# Minibinder mutations against trafficking protein particle complex subunit 2

The target is trafficking protein particle complex subunit 2 from sordariomyceta.

Target sequence: MSYYFAIVGTQDNPLFEYEFGTSKQGGDGQSRFTEQVRHLNQFILHSSLDIAEEVQWSSGQMYLKCIDKFFNNYISCFVTGGNVKFLLLHQPTTPTSTATSRSSTAIGANPTSPATEEAIKMFFTEVYDNWVKAIMNPFYKANMEVRSPIFRARVAAAGRKYL

Starting binder: MRVLIYEGDGDLDGPVAAREARSPRSARRLMRQLRDFISKFVADDPDGVTIFIEDEDFARRLAASLPGLSVRVRPAPEGFWAVRFRPAN

Backbone model:
Amino acid sequence: MSYYFAIVGTQDNPLFEYEFGTSKQGGDGQSRFTEQVRHLNQFILHSSLDIAEEVQWSSGQMYLKCIDKFFNNYISCFVTGGNVKFLLLHQPTTPTSTATSRSSTAIGANPTSPATEEAIKMFFTEVYDNWVKAIMNPFYKANMEVRSPIFRARVAAAGRKYL
Amino acid sequence: MRVLIYEGDGDLDGPVAAREARSPRSARRLMRQLRDFISKFVADDPDGVTIFIEDEDFARRLAASLPGLSVRVRPAPEGFWAVRFRPAN
Repeated sequence: MSYYFAIVGTQDNPLFEYEFGTSKQGGDGQSRFTEQVRHLNQFILHSSLDIAEEVQWSSGQMYLKCIDKFFNNYISCFVTGGNVKFLLLHQPTTPTSTATSRSSTAIGANPTSPATEEAIKMFFTEVYDNWVKAIMNPFYKANMEVRSPIFRARVAAAGRKYL
Repeated sequence: MRVLIYEGDGDLDGPVAAREARSPRSARRLMRQLRDFISKFVADDPDGVTIFIEDEDFARRLAASLPGLSVRVRPAPEGFWAVRFRPAN
């Protein structure tokens, strides 16, 4: 199972991106994306922002759960108080529908198991705690890209721990 | 307005992505995202992509926005317009 994680600023701009694979069930923690698949995953993840904003308006929680689905690609979302969005594209092992138009209308649907949903929530929460530390830097400005090696290591560790 | 994305000419497999834009703002955002995706994906892929779009004006504007590619616009069933992008010859 491969994951694509991104942090997107308030101007649709990427602040952080990280690809990884599962560390569970003998996984080596490495993603297996080809270049074409990577471009597609970037489009799918970033074009889900409209759905995230719709769900955010109806939700009082930071963790929005799975907000979008297309075949075996699921997007989970977590929104900070500053409207920065954490997005995780993932492919769960459970069977999924193949209908494209239904995935566009499945706002708020959660096709993942309760255990997978909890693992993703824990991942987002740990990344958020580290995000707050990373942006407390006096030189950090809103919507600035985060290039910190320490933060990247913390995201990688959270991925190994929960996903 | 619905948009369906197919690899290559779109004949045999289902779409690889689908989106819907319900407002002018969403449509402008989707246009930028499609331009960025198409330019990157098609750069070295001779099979390219086919985009089915429920709006003729959007389809023609998208096609015109990527003049460095081989682009063909055709009407398609069910009110769609097919925009085929390939690397330039």

None of these binders has been made or assayed; all structures and binding effects are computed predictions.

## Ala18Ile and Gln33His

Binder Ala18 rests on target Phe70, while binder Gln33 contacts target Phe43 and Ser47 and hydrogen-bonds to the His46 backbone. Does the Ala18Ile, Gln33His variant bind more tightly or more loosely than the starting design?

Far more loosely, by prediction. No reliable pose emerges, so contacts cannot explain the loss, and both mutations are dropped.

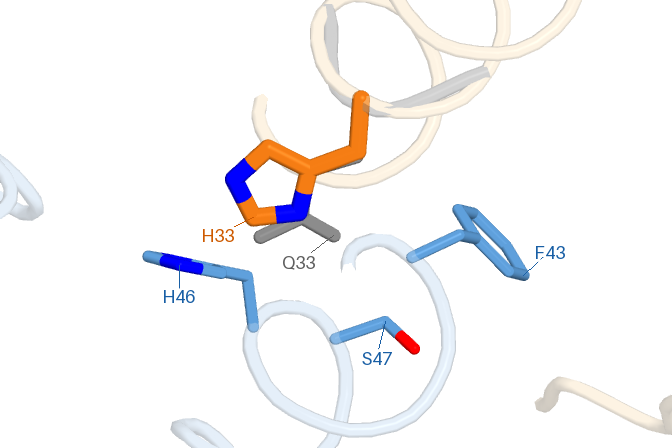
Gln33His overlaid on the earlier pose near target Phe43, His46 and Ser47, with the old side chain gray, the new orange and target residues blue. Throughout, dashed lines are the polar contacts of just the one model drawn; a bond that most other predictions lack is treated as absent in the text.

## Ile5Val and Glu7Arg

On the binder's first strand, Ile5 touches target Phe43 and Glu7 has no steady partner. Do Ile5Val and Glu7Arg raise affinity?

Yes, predicted affinity improves, and both carry forward. Val5 keeps the contact, Arg7 grazes target Gln36 and Val37, and binder Phe41 and Asp44 now reach target His39, though binder Arg19 leaves target Phe43. Either mutation may subtly shift the fit.

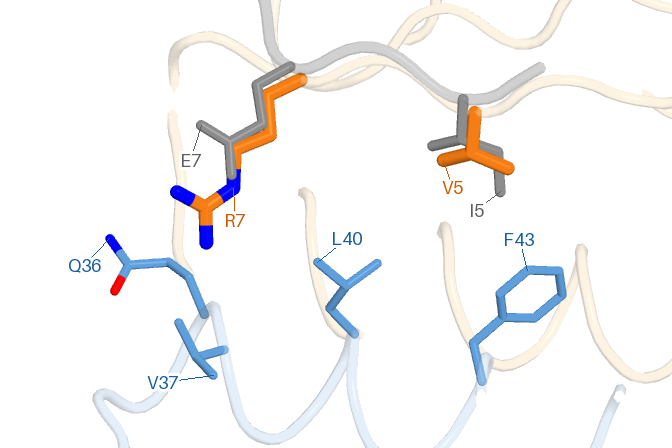
Ile5Val and Glu7Arg with target Gln36, Val37, Leu40 and Phe43.

## Ala17Leu and Arg29Ile

Binder Ala17 lies against target Phe43; binder Arg29 touches target Leu49 and forms salt bridges with Asp12, Asp50 and Glu53. Is Ala17Leu with Arg29Ile a gain or a loss?

Seemingly a large loss in modelled binding, with no dependable pose. Isoleucine cannot pair with those acids, and leucine may crowd Phe43.

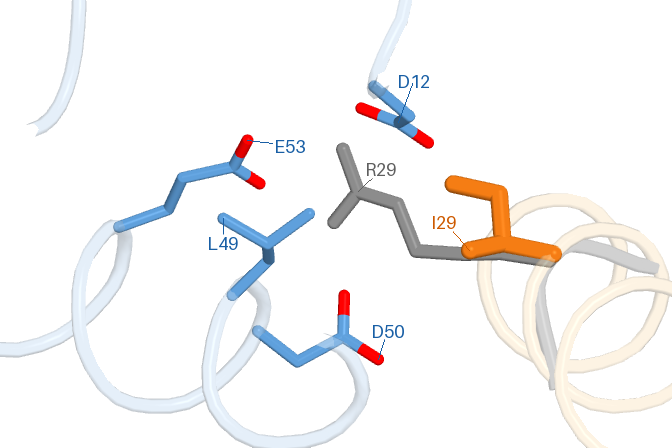
Arg29Ile overlaid on the earlier pose near target Asp12, Leu49, Asp50 and Glu53.

## Ala18Ser and Leu34Arg

Binder Ala18 meets target Phe70, and Leu34, on the binder's first helix, meets target Phe43. What is the expected outcome of Ala18Ser with Leu34Arg?

Probably much weaker binding. The variant's placement is uncertain, perhaps because polar side chains suit these aromatic contacts poorly.

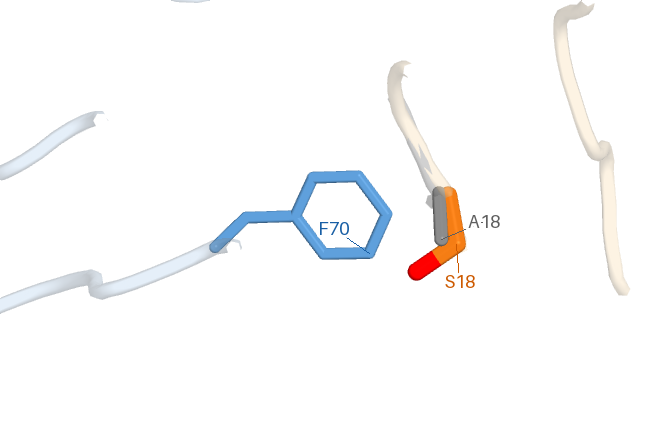
Ala18Ser overlaid on the earlier pose near target Phe70.

## Arg7Glu and Asp36Asn

Binder Arg7 skims target Gln36 and Val37, and binder Asp36 just reaches target Gln42. Can Arg7Glu with Asp36Asn be regarded as beneficial?

No, the pair is predicted to be strongly detrimental. Neither new residue holds a target contact, although binder Arg19 and Gln33 gain packing. The contacts offer little explanation; a negative charge at binder position 7 may be unfavorable.

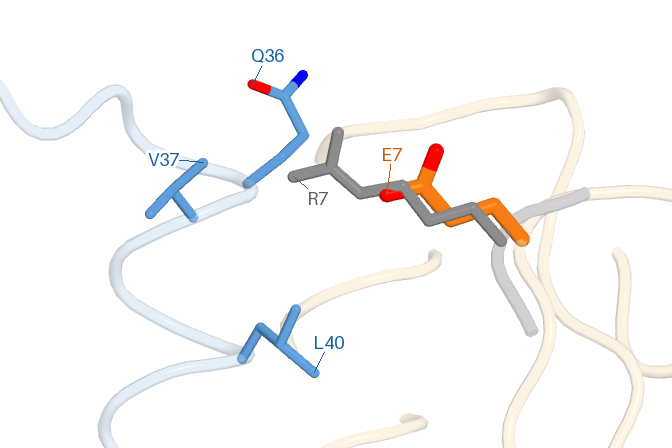
Arg7Glu with target Gln36, Val37 and Leu40.

## Lys40Pro and Phe41Asn

Binder Lys40 leans on target His39 and hydrogen-bonds to Gln42; binder Phe41 covers target Gln36 and His39. Does the Lys40Pro, Phe41Asn variant bind more tightly or more loosely than the best design so far?

Much more loosely in the prediction, with no settled pose. Proline may disrupt the binder's helix, and asparagine gives up an aromatic surface.

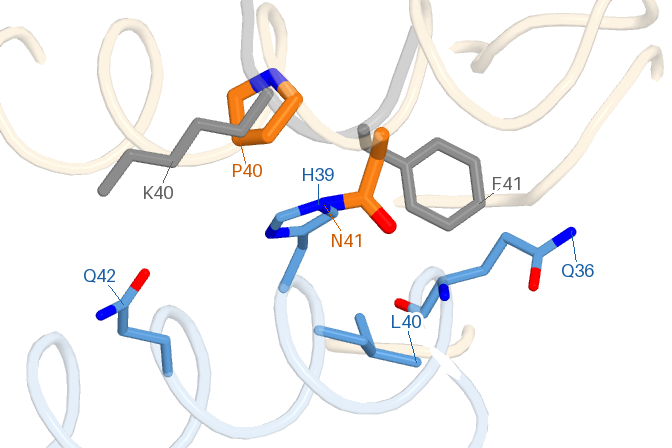
Lys40Pro and Phe41Asn overlaid on the earlier pose near target Gln36, His39, Leu40 and Gln42.

## Arg19Tyr and Lys40Arg

Arg19, on the binder's second strand, pairs with target Asp68 and hydrogen-bonds to Ser47 and the Ile44 backbone. Binder Lys40 contacts target His39 and Gln42. Do Arg19Tyr and Lys40Arg increase affinity?

No, computed affinity falls sharply, and the pose is unreliable. Losing Arg19's polar network is a plausible cause, though neither mutation is tried alone.

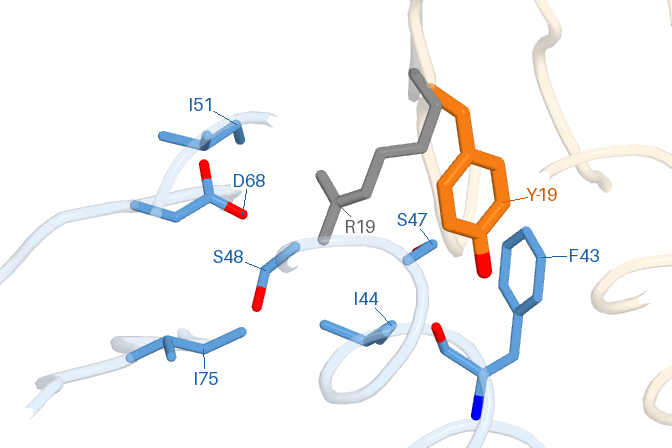
Arg19Tyr overlaid on the earlier pose near target residues including Ile44, Ser47 and Asp68.

## Ala17Phe and Arg22Trp

Binder Ala17 sits against target Phe43, and Arg22, in a binder loop, lightly contacts target Glu54. Is Ala17Phe with Arg22Trp a gain or a loss?

Apparently a heavy predicted loss, without a trustworthy pose. Both larger residues tried at binder position 17 accompany losses, suggesting limited room, though each has a companion mutation.

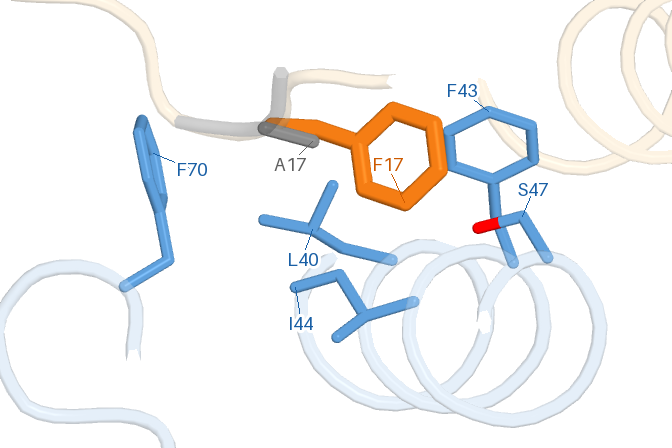
Ala17Phe overlaid on the earlier pose near target Leu40, Phe43, Ile44, Ser47 and Phe70.

## Arg7Gln and Pro15Ala

Binder Arg7 brushes target Gln36 and Val37, while Pro15, in a binder loop, rests on target Phe70. What outcome is expected from Arg7Gln with Pro15Ala?

Improved binding is predicted, and both carry forward. Gln7 has no steady partner and Ala15 only grazes target Phe71, so contacts do not explain the gain. Binder position 7 apparently need not be positive.

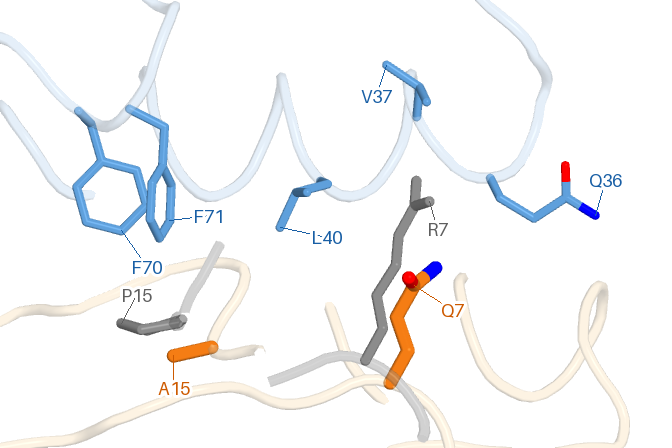
Arg7Gln and Pro15Ala with target Gln36, Val37, Leu40, Phe70 and Phe71.

## Gln33Leu and Arg72Gln

Binder Gln33 contacts target Phe43, Ser47 and the His46 backbone; Arg72, on the binder's fourth strand, has no lasting target contact. Can Gln33Leu with Arg72Gln be considered beneficial?

Yes, modelled binding benefits, and both are kept. Leu33 trades the backbone hydrogen bond for packing against target His46 while retaining Phe43 and Ser47. Gln72 remains unengaged, so nonpolar packing is the likelier, though unproven, explanation.

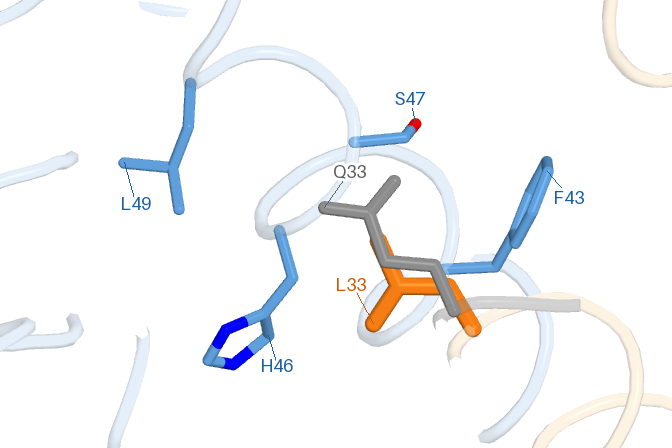
Gln33Leu with target Phe43, His46, Ser47 and Leu49.

## Arg32Trp and Leu34Trp

On the binder's first helix, Arg32 forms a salt bridge with target Asp12 and Leu34 touches target Phe43. Do Arg32Trp and Leu34Trp tighten or loosen binding relative to the best design so far?

They are predicted to loosen it greatly, leaving the pose in doubt. A lost charge pair, excess bulk beside Phe43, or both could be responsible.

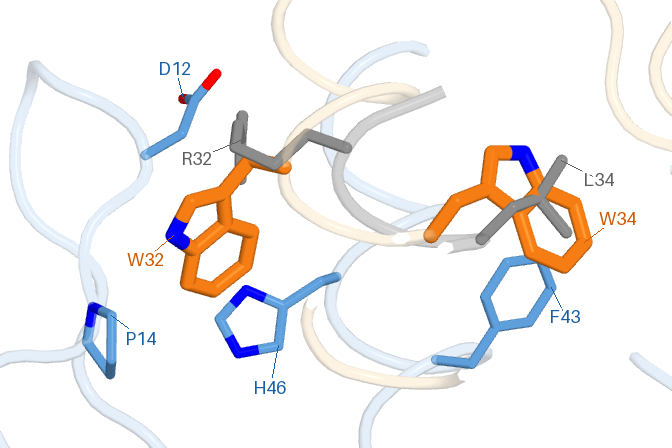
Arg32Trp and Leu34Trp with target Asp12, Pro14, Phe43 and His46.

## Lys40Asn and Asp44Arg

Binder Lys40 lies against target His39. Binder Asp44 hydrogen-bonds to that histidine but sits near the target's similarly charged Glu35. Do Lys40Asn and Asp44Arg improve affinity?

No, predicted affinity drops steeply. Asn40 still touches target His39, while Arg44 meets target Glu35 and makes a backbone hydrogen bond with Gln36. Relieving repulsion may not repay losing the His39 hydrogen bond or lysine's reach.

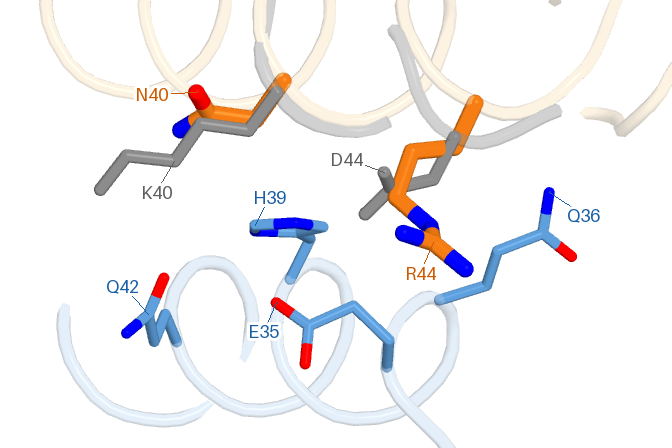
Lys40Asn and Asp44Arg with target Glu35, Gln36, His39 and Gln42.

## Arg22Gly and Leu34Lys

Binder Arg22 now forms a salt bridge with target Glu54, and binder Leu34 adjoins target Phe43. Is Arg22Gly with Leu34Lys a gain or a loss?

Seemingly a large computed loss, with no convincing pose. Glycine cannot form that bridge, and lysine probably puts a charge into nonpolar packing.

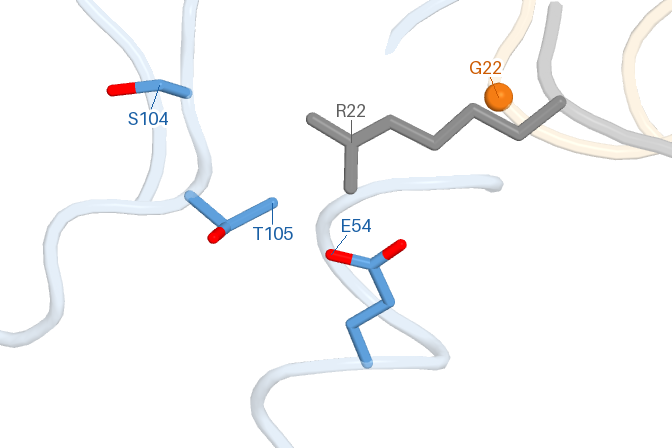
Arg22Gly overlaid on the earlier pose near target Glu54, Ser104 and Thr105.

## Leu33Tyr and Phe37Ile

Binder Leu33 contacts target Phe43, His46 and Ser47; binder Phe37 spans target His39, Leu40 and Phe43. What is the expected outcome of Leu33Tyr with Phe37Ile?

Probably greatly diminished binding, as the variant cannot be placed reliably. Tyrosine, like histidine earlier, may fit position 33 poorly, and isoleucine may lack phenylalanine's reach.

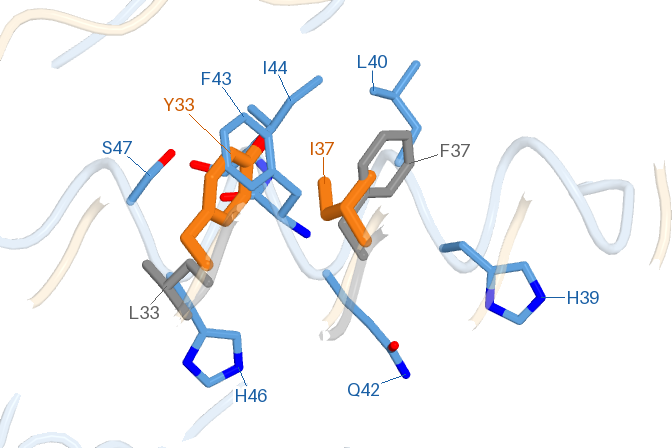
Leu33Tyr and Phe37Ile overlaid on the earlier pose near target residues including His39, Leu40, Phe43 and His46.

## Phe37Val and Asp44Arg

Binder Phe37 covers target His39, Leu40 and Phe43, and binder Asp44 hydrogen-bonds to target His39 near Glu35. Can Phe37Val with Asp44Arg be regarded as beneficial?

No, the predicted effect is strongly detrimental. Val37 retains only target Phe43, and Arg44 touches target Glu35. Binder Gln7 and Arg19 gain contacts with target Gln36 and Ile44 respectively, apparently too little to offset the losses around His39.

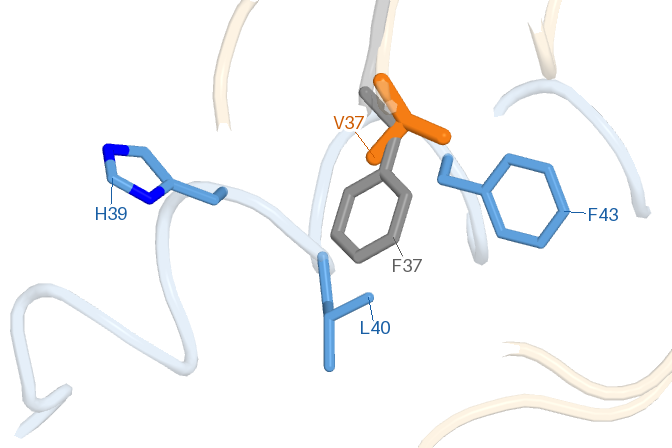
Phe37Val with target His39, Leu40 and Phe43.

## The resulting design and what the target wants

The best design overall carries Ile5Val, Glu7Gln, Pro15Ala, Gln33Leu and Arg72Gln, and is predicted to bind far better than the start.

Final binder: MRVLVYQGDGDLDGAVAAREARSPRSARRLMRLLRDFISKFVADDPDGVTIFIEDEDFARRLAASLPGLSVQVRPAPEGFWAVRFRPAN

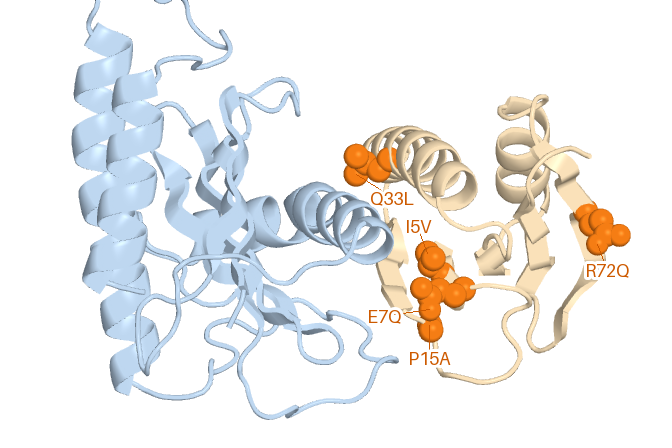
The whole final complex, with the target pale blue, the binder pale orange and side chains that differ from the start as orange spheres.

The predictions favor a nonpolar cluster around target Phe43, built from binder Val5, Ala17, Leu30, Leu33, Leu34 and Phe37. Position 17 seems to need a small side chain, 33 and 34 suit leucine, and 37 suits an aromatic ring. Nearby, binder Val16, Ala18 and Phe41 cover target Leu40, Phe70 and Gln36 respectively.

They also favor arginines facing the target's acids: binder 19 with Asp68, 22 with Glu54, 25 with Glu53, 32 with Asp12, and 29 with Asp12, Asp50 and Glu53. Binder Lys40 and Asp44 hold target His39.

Because the mutations come in pairs, individual cautions are inferences. The predictions argue against replacing binder arginines 19, 22, 29 or 32, enlarging 17 or 18, putting rings at 33, adding charge or bulk at 34, shrinking 37, altering 40, 41 or 44, or restoring glutamate at 7.